Substitutions in a nanobody against a bacterial O-acetyl-ADP-ribose deacetylase

An isoleucine in a loop of the target, between a glycine and a tyrosine, lay at the centre of this site, with both framework and CDR side chains of the starting nanobody gathered around it. The target was a bacterial O-acetyl-ADP-ribose deacetylase. All structures and outcomes here were computational predictions, and none came from an assay.

Target sequence: MPFFIVQHDITKIPADVIVNAANTDLLMGGGVCGAIFNAAGPEELQAACDKLAPIETGEAVITPGFNLPARFIIHTAGPIYQPSEKERCEQQLRAAYTNSLKRAVENDCVSVAFPLISSGIYGYPKEEALRVAITAIRDFLTARDLTVFLVLFDASRFFIDGNPIESIEGYVDARSLDFHELLSKKPREKGLGGV

Starting nanobody: DVQLVESGGGSVQAGGSLRLSCAASGKIYGIYFYGWFRQAPGKEREGVAAGTSRSGRKYYADSVKGRFTVSLDNAENTVYLQMNSLKPEDTALYYCAAEVPLPAARPNGGEDGYWGQGTQVTVSS

The two are predicted to dock like this:
Amino acid sequence: MPFFIVQHDITKIPADVIVNAANTDLLMGGGVCGAIFNAAGPEELQAACDKLAPIETGEAVITPGFNLPARFIIHTAGPIYQPSEKERCEQQLRAAYTNSLKRAVENDCVSVAFPLISSGIYGYPKEEALRVAITAIRDFLTARDLTVFLVLFDASRFFIDGNPIESIEGYVDARSLDFHELLSKKPREKGLGGV
Amino acid sequence: DVQLVESGGGSVQAGGSLRLSCAASGKIYGIYFYGWFRQAPGKEREGVAAGTSRSGRKYYADSVKGRFTVSLDNAENTVYLQMNSLKPEDTALYYCAAEVPLPAARPNGGEDGYWGQGTQVTVSS
Repeated sequence: MPFFIVQHDITKIPADVIVNAANTDLLMGGGVCGAIFNAAGPEELQAACDKLAPIETGEAVITPGFNLPARFIIHTAGPIYQPSEKERCEQQLRAAYTNSLKRAVENDCVSVAFPLISSGIYGYPKEEALRVAITAIRDFLTARDLTVFLVLFDASRFFIDGNPIESIEGYVDARSLDFHELLSKKPREKGLGGV
Repeated sequence: DVQLVESGGGSVQAGGSLRLSCAASGKIYGIYFYGWFRQAPGKEREGVAAGTSRSGRKYYADSVKGRFTVSLDNAENTVYLQMNSLKPEDTALYYCAAEVPLPAARPNGGEDGYWGQGTQVTVSS
């Protein structure tokens, strides 16, 4: 820990790693994927992705960040939502978060920013996708000291058990958002004071 | 801006066929990911079929494998869904969805791609 939920443009977050909600072919898409490709440099990123494609649903692979502030991009593919295969979809979506976090740790990263995976064109219901993301990240952080941001472009669309996302532990109001402050925190060793 | 418009829905008897079309219009530089989703009254929206432009790989829900075929005509920026051997349980509102590259990033974080307004398919027994 720490884990933060923020409303922001993921391409501008100064984390070590930005996670791309990718397709299994690692092609430049729309939405968050398109924004990441455009900000990183679409030709260079596509060339790097072509060496790694295809990936399986739930798999995660890493490339350089290119022109992003981040050092790396982790590309992961969530499931196309199937209500008749709800448990399988949940396992695959959870794997997308867990495998992305493993790639970040393997590459000596100390901060990671996630979009909400599968909630767009892949059709995962937004509240369920949010619940899977929060649960998977929190479970991973019980054993690891890693700063994780869950980045929502429009937080006003999200609820958990009827409660707005602004009431969920870890949510940071956009008006008080300061990434330099959040990234400088040491949650497990905070006994030393401001040296 | 990009707009997706579905057509080809209608009523058909069980065992019949329909072909859905999804035309993409606006400033389009190609379609990378495309899919069809459906929603019956009182049910959750579900993925039916999807593909990418690069690999030719297709995804199909188990309930439609062997009966439905998804395809993309890149020259016309049109996505198709050929539905054969239709069953009453295929009755739903069918939505087209696509990811297209844009000259500028869309700031829709997590809620990506374009969706059509849907076309109704009704299969009578």

Numbering is sequential along each chain and follows no antibody scheme. That isoleucine, target I121, was met by binder F33, F37, A97, E99 and W115. CDR2 lay against target D25 and L27, while CDR3 reached target A35 and F153. Every substitution was in the binder, and each mutant was compared with the baseline, meaning the best design up to that point.

N108Y changed a CDR3 asparagine that only grazed target F153. Computed binding stayed about level, and the starting design remained the baseline. The tyrosine lay against target G31, V32, A35 and F153, so there appeared to be room for a ring, although the extra contact brought no evident benefit.

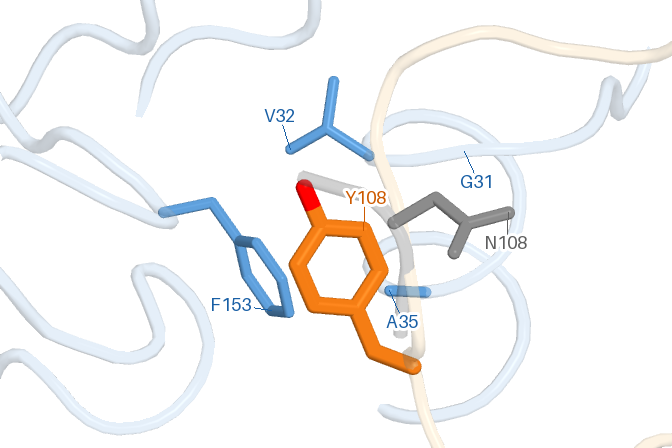
N108Y near target G31, V32, A35 and F153, with the old binder laid onto the new pose, the old side chain gray, the new one orange and target residues blue. These views use one predicted model apiece and draw its polar contacts as dashes; the text goes by what most predictions agree on, which may be fewer bonds.

E99G+P107I altered CDR3, where E99 had rested on target I121 and P107 on target F153. Computed binding went up, and the pair was carried forward. G99 scarcely reached I121, while I107 settled against target G31 and A35, and binder E111 gained a backbone hydrogen bond with G31. A branched hydrocarbon plausibly suited that patch of small residues, but neither substitution was tested alone.

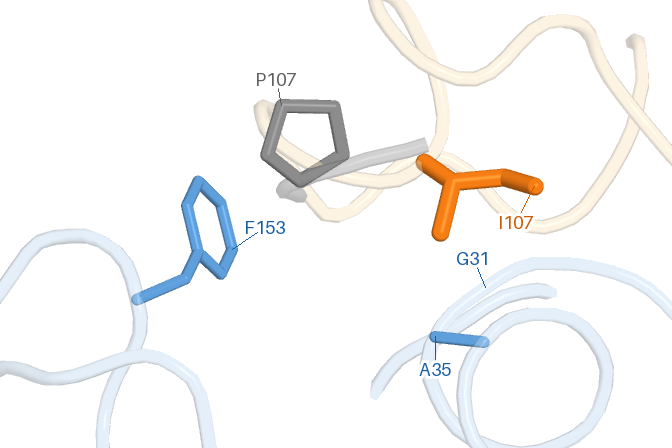
P107I with target G31, A35 and F153.

Y59L+G113N replaced a CDR2 tyrosine that hydrogen-bonded to target T24 and leaned on I80, along with a CDR3 glycine at the edge of target I121. The mutant ranked far worse and was dropped. It could not be placed reliably on the target. Losing the tyrosine's ring and hydroxyl, or adding a side chain near I121, could each have been responsible.

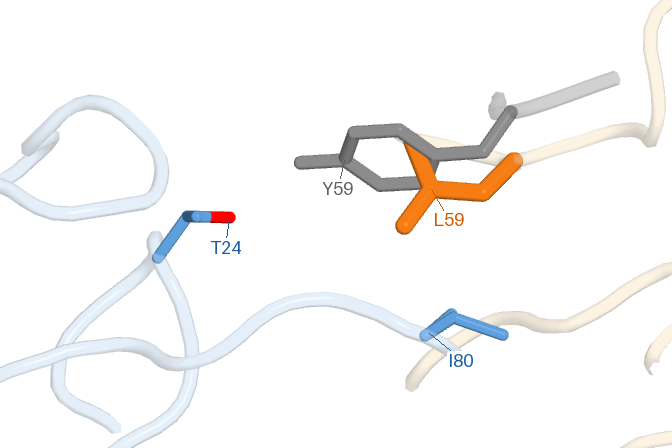
Y59L with target T24 and I80.

In CDR1, Y32Q exchanged a tyrosine that touched target N23, L27 and G29 and hydrogen-bonded to the backbone of G30. This mutant scored above the baseline and replaced it. The glutamine lay along target L27 and M28, and binder Y59 lost its bond to target T24. A slimmer, flexible side chain may have fitted this loop more comfortably, though the contacts alone did not explain the gain.

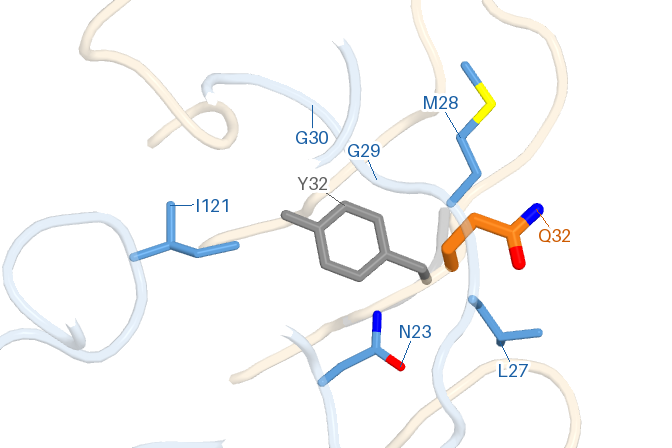
Y32Q among target N23, L27, M28, G29 and G30.

D112Q lengthened and neutralized a CDR3 aspartate that sat against target G120 and I121 and hydrogen-bonded to the I121 backbone. Computed binding went down sharply, so the aspartate stayed. The glutamine only brushed target G30, G31 and I121, and binder V100 and E111 lost their backbone bonds to G30 and G31. This suggested that the short, charged side chain helped seat the surrounding stretch of CDR3.

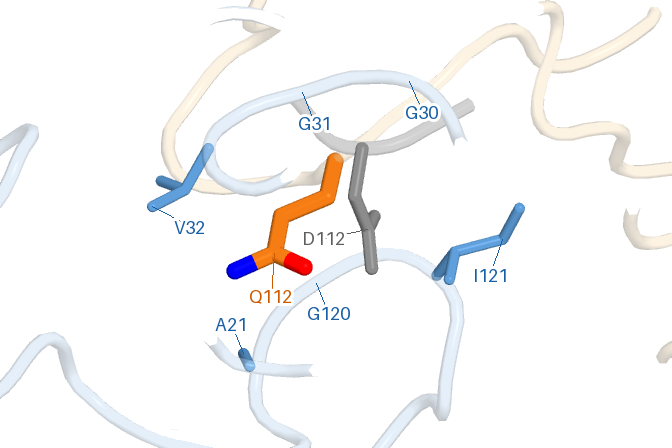
D112Q with target G30, G31, G120 and I121.

A50V enlarged a CDR2 alanine that made marginal contact with target I80. By the model, the mutant was far less likely to bind, and it was discarded. No dependable complex emerged. Valine adds just two methyl groups, so the position probably had little spare room, either at the interface or within the nanobody itself.

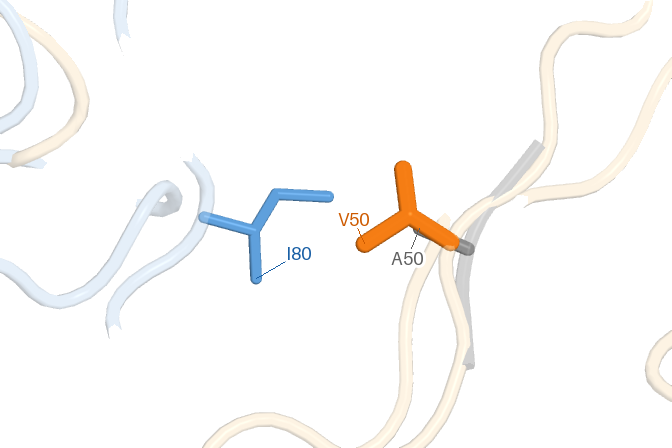
A50V beside target I80, with the mutant laid onto the earlier design's pose.

A104S added a hydroxyl to a CDR3 alanine resting against target N38. It was predicted to strengthen binding and joined the baseline. S104 made a backbone hydrogen bond to N38, and binder P101, I107 and E111 picked up target G29, F153 and L152, respectively. Meanwhile, binder V100 and E111 gave up their backbone bonds to target G30 and G31. The benefit may therefore have come from the loop resettling as much as from the hydroxyl.

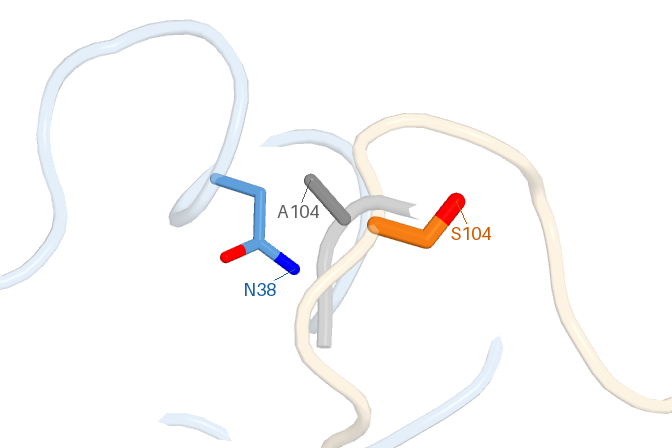
A104S beside target N38.

R57N+A105M involved a CDR2 arginine, which formed a salt bridge with target E56 and a hydrogen bond to the I55 backbone, and a CDR3 alanine touching target A39. The pair scored far below the baseline and was not kept. N57 bonded to target D25 instead, and M105 lay across target N38 and A39. Losing arginine's reach and charge was a plausible cost, although the methionine could also have contributed.

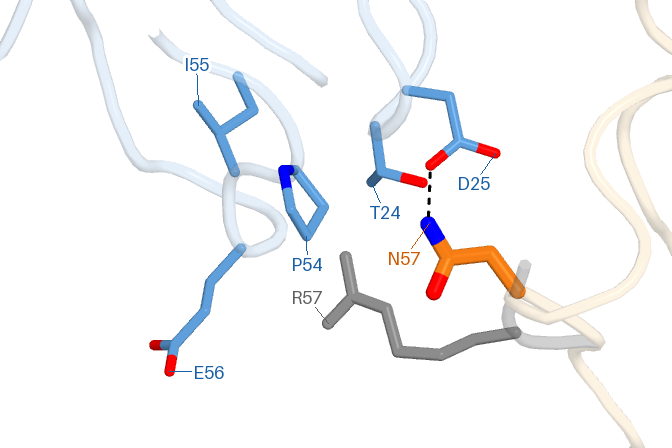
R57N with target D25, I55 and E56.

Y29T+Y59R replaced two tyrosines. Y29 in CDR1 had no consistent target partner, whereas Y59 lay against target I80 and Q82 and hydrogen-bonded to the latter. The mutant ranked far worse, leaving the baseline in place. T29 remained out of steady contact, and R59 turned to bond with target T57. The loss of aromatic packing on I80 seemed the likelier cause, though an effect on CDR1 shape could not be excluded.

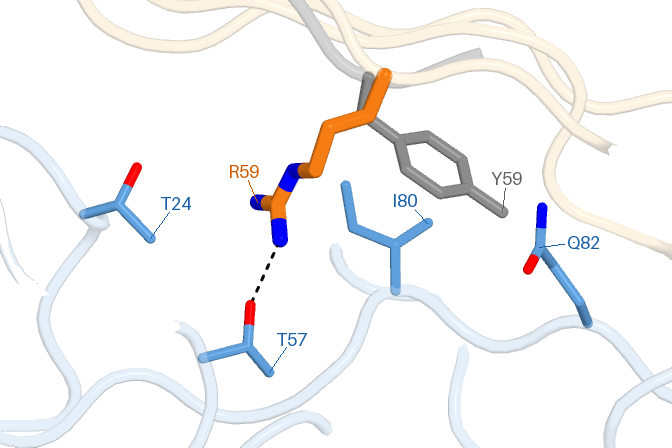
Y59R with target T24, T57, I80 and Q82.

R57S+A98W shortened the arginine that held target I55 and E56, and put a large ring at a CDR3 position barely within reach of target I121. Computed binding fell steeply, and both were rejected. With no credible bound arrangement to inspect, the missing salt bridge and crowding at the base of CDR3 both remained possible reasons.

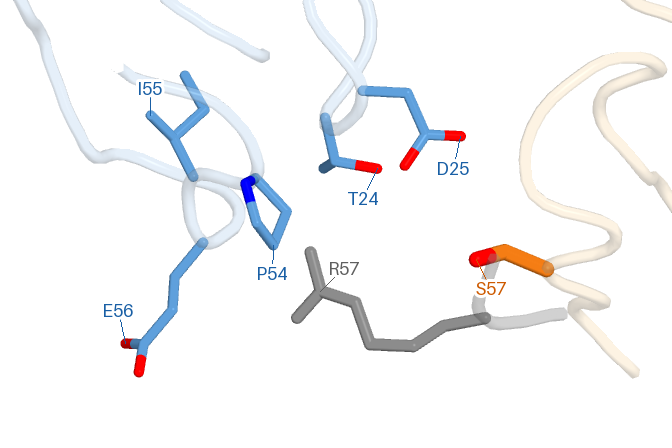
R57S near target D25, P54, I55 and E56.

T52L+G56R altered CDR2, where T52 contacted target N23 and hydrogen-bonded to D25, and G56 skimmed that same aspartate. The combination was predicted to weaken binding greatly and was set aside. L52 touched target N23, D25 and L27 without the hydrogen bond, R56 found no lasting partner, and binder R54 lost its salt bridge with target D50. Putting a hydrocarbon in place of a hydroxyl beside a carboxylate was probably unfavorable, and the turn may also have needed its glycine.

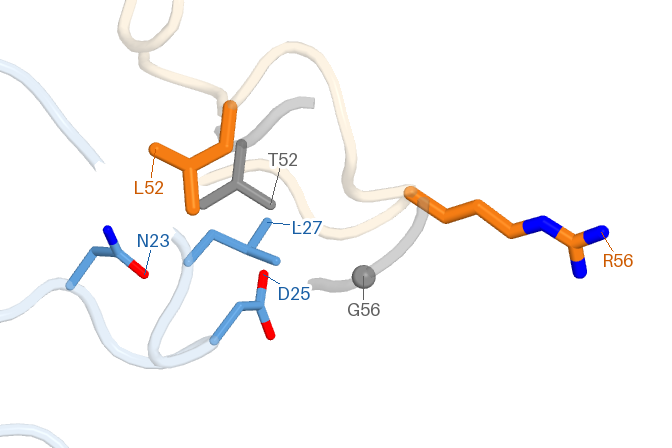
T52L and G56R with target N23, D25 and L27.

R57L+P103Y changed the arginine paired with target E56 and a CDR3 proline that lightly touched target N38. This mutant scored far below the baseline and went no further. Its position on the target was unresolved. Leucine could not supply arginine's polar bonds, which fitted the other replacements at 57, but each of those had also come with a second substitution.

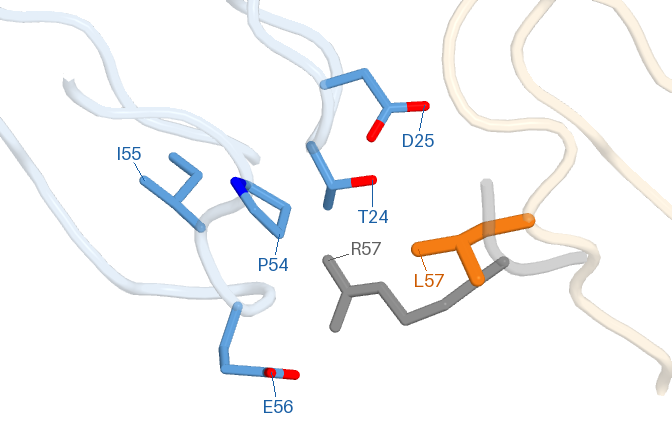
R57L near target I55 and E56, with the mutant laid onto the earlier design's pose.

T52V+I107L+E111A spanned CDR2 and CDR3. T52 had bonded to target D25, and I107 had covered target G31, V32 and F153. E111 had stretched along target L152, F153 and F158, hydrogen-bonding to the backbone of F153 and D154. The model rated the mutant far less likely to bind, so the baseline held. No trustworthy complex was obtained. Removing polar groups from two separate patches might have explained this, as might the altered branching at 107.

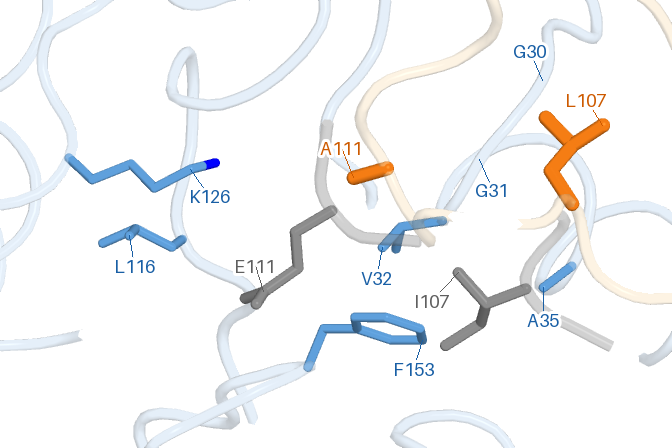
E111A and I107L with target G31, V32, A35, K126 and F153.

P103H+D112W swapped the proline near target N38 and the aspartate that, in this baseline, formed salt bridges with target K126 and R157. It ranked far worse and was abandoned. The prediction gave no clear docking arrangement. Tryptophan was bulky and could not pair with those positive charges, and the earlier D112Q result made it the stronger suspect.

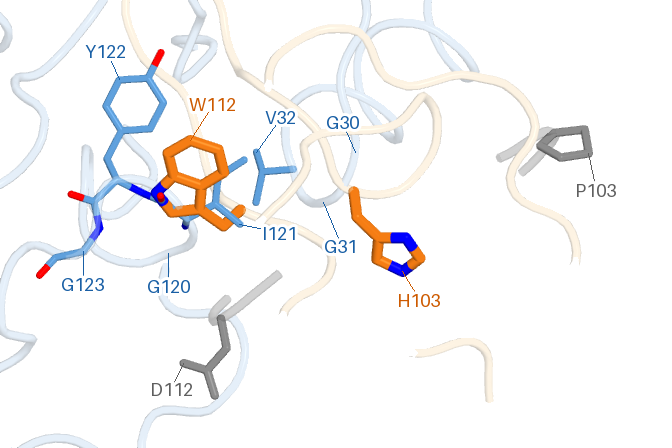
D112W and P103H with target G30, G31, G120, I121 and Y122, the mutant laid onto the earlier design's pose.

A98V+G99T+D112Y changed that same salt-bridging aspartate and two small CDR3 residues. A98 had just reached target I121, and G99 had grazed target G29, G30 and I121. Computed binding went down by a wide margin, and none of them was retained. The binder had no reliable placement. Losing the aspartate again offered an explanation, possibly compounded by adjacent branched residues restricting the loop's base.

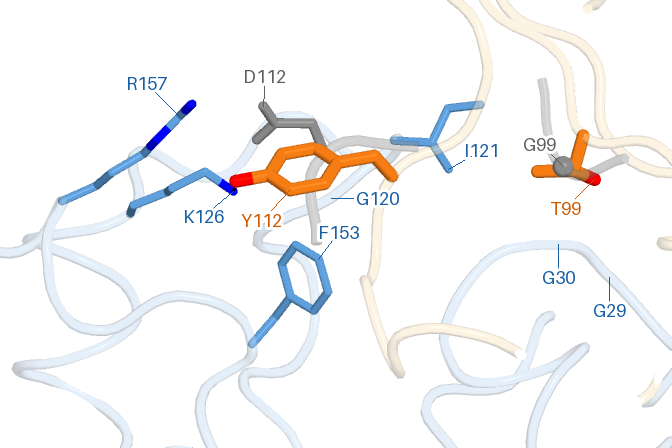
D112Y and G99T with target G29, G30, I121, K126 and R157.

F33P+G99E+P101G replaced a CDR1 phenylalanine lying against target I80, I121 and Y122, returned the lightly engaged G99 to glutamate, and removed a CDR3 proline resting on target M28 and G29. The mutant ranked better and became the baseline. P33 kept I121 and Y122 and met target N23, while E99 contacted I121 and hydrogen-bonded to the target G30 backbone. G101 made only faint contact, and binder Q32 gained a bond to the target M28 backbone. Glutamate at 99 had now both left and returned in favorable combinations, so its value may have depended on its neighbors.

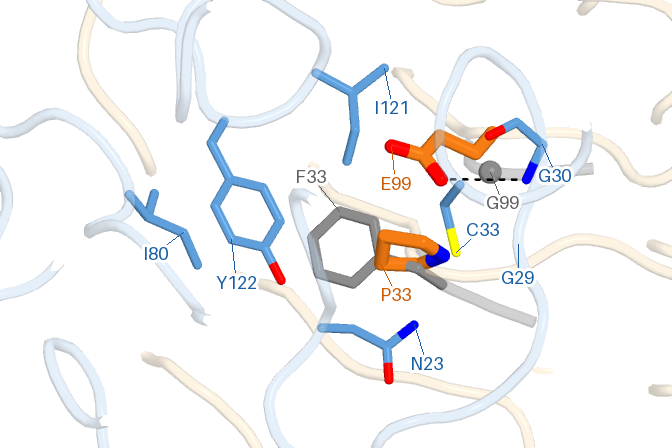
F33P and G99E with target N23, G30, I80, I121 and Y122.

S55R+V100I changed a CDR2 serine hydrogen-bonded to target D25 and a CDR3 valine at the fringe of target G30. It scored below the baseline and was not adopted. The binder shifted, with R55 lying on target L27 and I100 only brushing target G30 and G31. Framework F37 came away from target I80 and Y122. Giving up the bond to D25 may have let the nanobody slide, though the two substitutions were not separated.

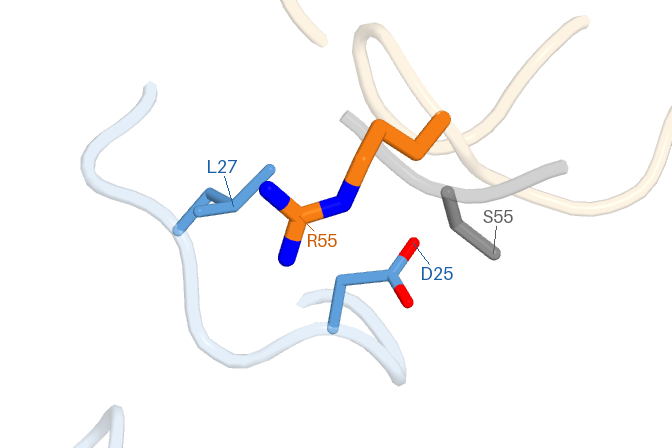
S55R with target D25 and L27.

N108F+G113S replaced the CDR3 asparagine, by then hydrogen-bonded to the backbone of target G31, and the glycine bordering target I121. It was predicted to weaken binding severely, and the baseline was unchanged. No convincing complex resulted. Tyrosine had been tolerated at 108 in the starting design, so either that position had grown more demanding or the trouble lay in losing G113, as it might have with G113N.

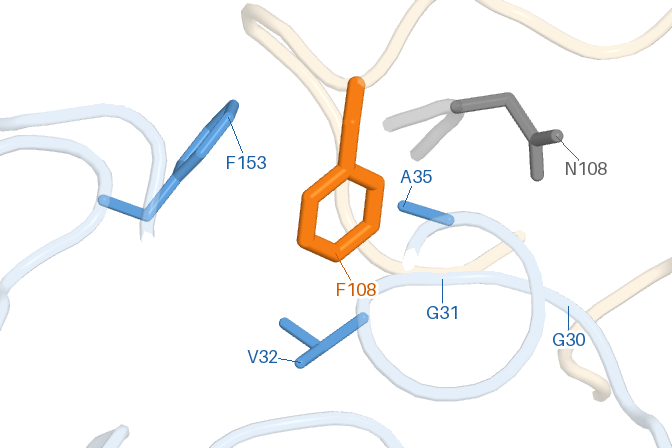
N108F with target G30, G31, V32, A35 and F153.

The best design overall was the one produced by F33P+G99E+P101G. Relative to the start it carried Y32Q+F33P+P101G+A104S+P107I, with E99 back in place. It ranked far better than the starting nanobody, and its interface was predicted with confidence.

Final sequence: DVQLVESGGGSVQAGGSLRLSCAASGKIYGIQPYGWFRQAPGKEREGVAAGTSRSGRKYYADSVKGRFTVSLDNAENTVYLQMNSLKPEDTALYYCAAEVGLPSARINGGEDGYWGQGTQVTVSS

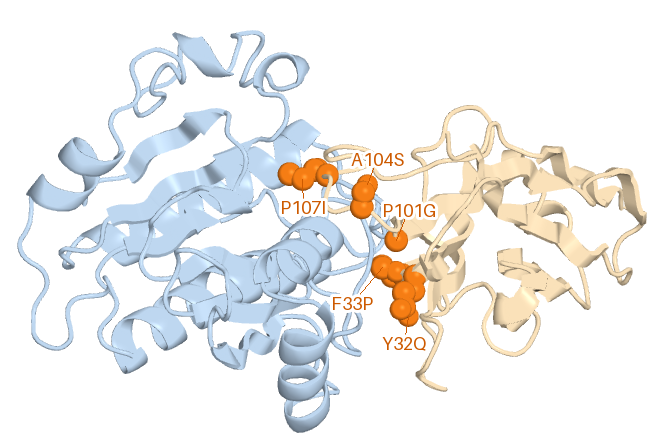
The whole final complex, with the target pale blue, the binder pale orange and side chains that differ from the start as orange spheres.

The predictions favored a nonpolar cradle for target I121 and its neighbors, built from binder P33, F37, A97 and W115, with aromatic Y59 against target I80. The framework took a direct part, including a backbone bond from binder G47 to target Y81, although those framework positions were never varied. In CDR2, the preferred designs kept small hydroxyl side chains at 52 and 55 for target D25, and arginines at 54 and 57 for target D50 and E56.

Along the target's loop from L27 to G31, the model favored polar groups able to bond to the backbone, supplied by binder Q32, E99 and N108. The rest of CDR3 did best with serine at 104 beside target N38, a branched hydrophobic residue at 107 against target V32, A35 and F153, glutamate at 111 for the backbone of target F153 and D154, and aspartate at 112 near target K126 and R157.

Single substitutions gave the clearest guidance: predicted binding benefited from Q32 and S104, and suffered from valine at 50 or glutamine at 112. Less certainly, because the changes came in combinations, the predictions argued against enlarging binder A98 or G113, removing the ring of Y59, or trading away the polar bonds of T52, S55, R57 and E111.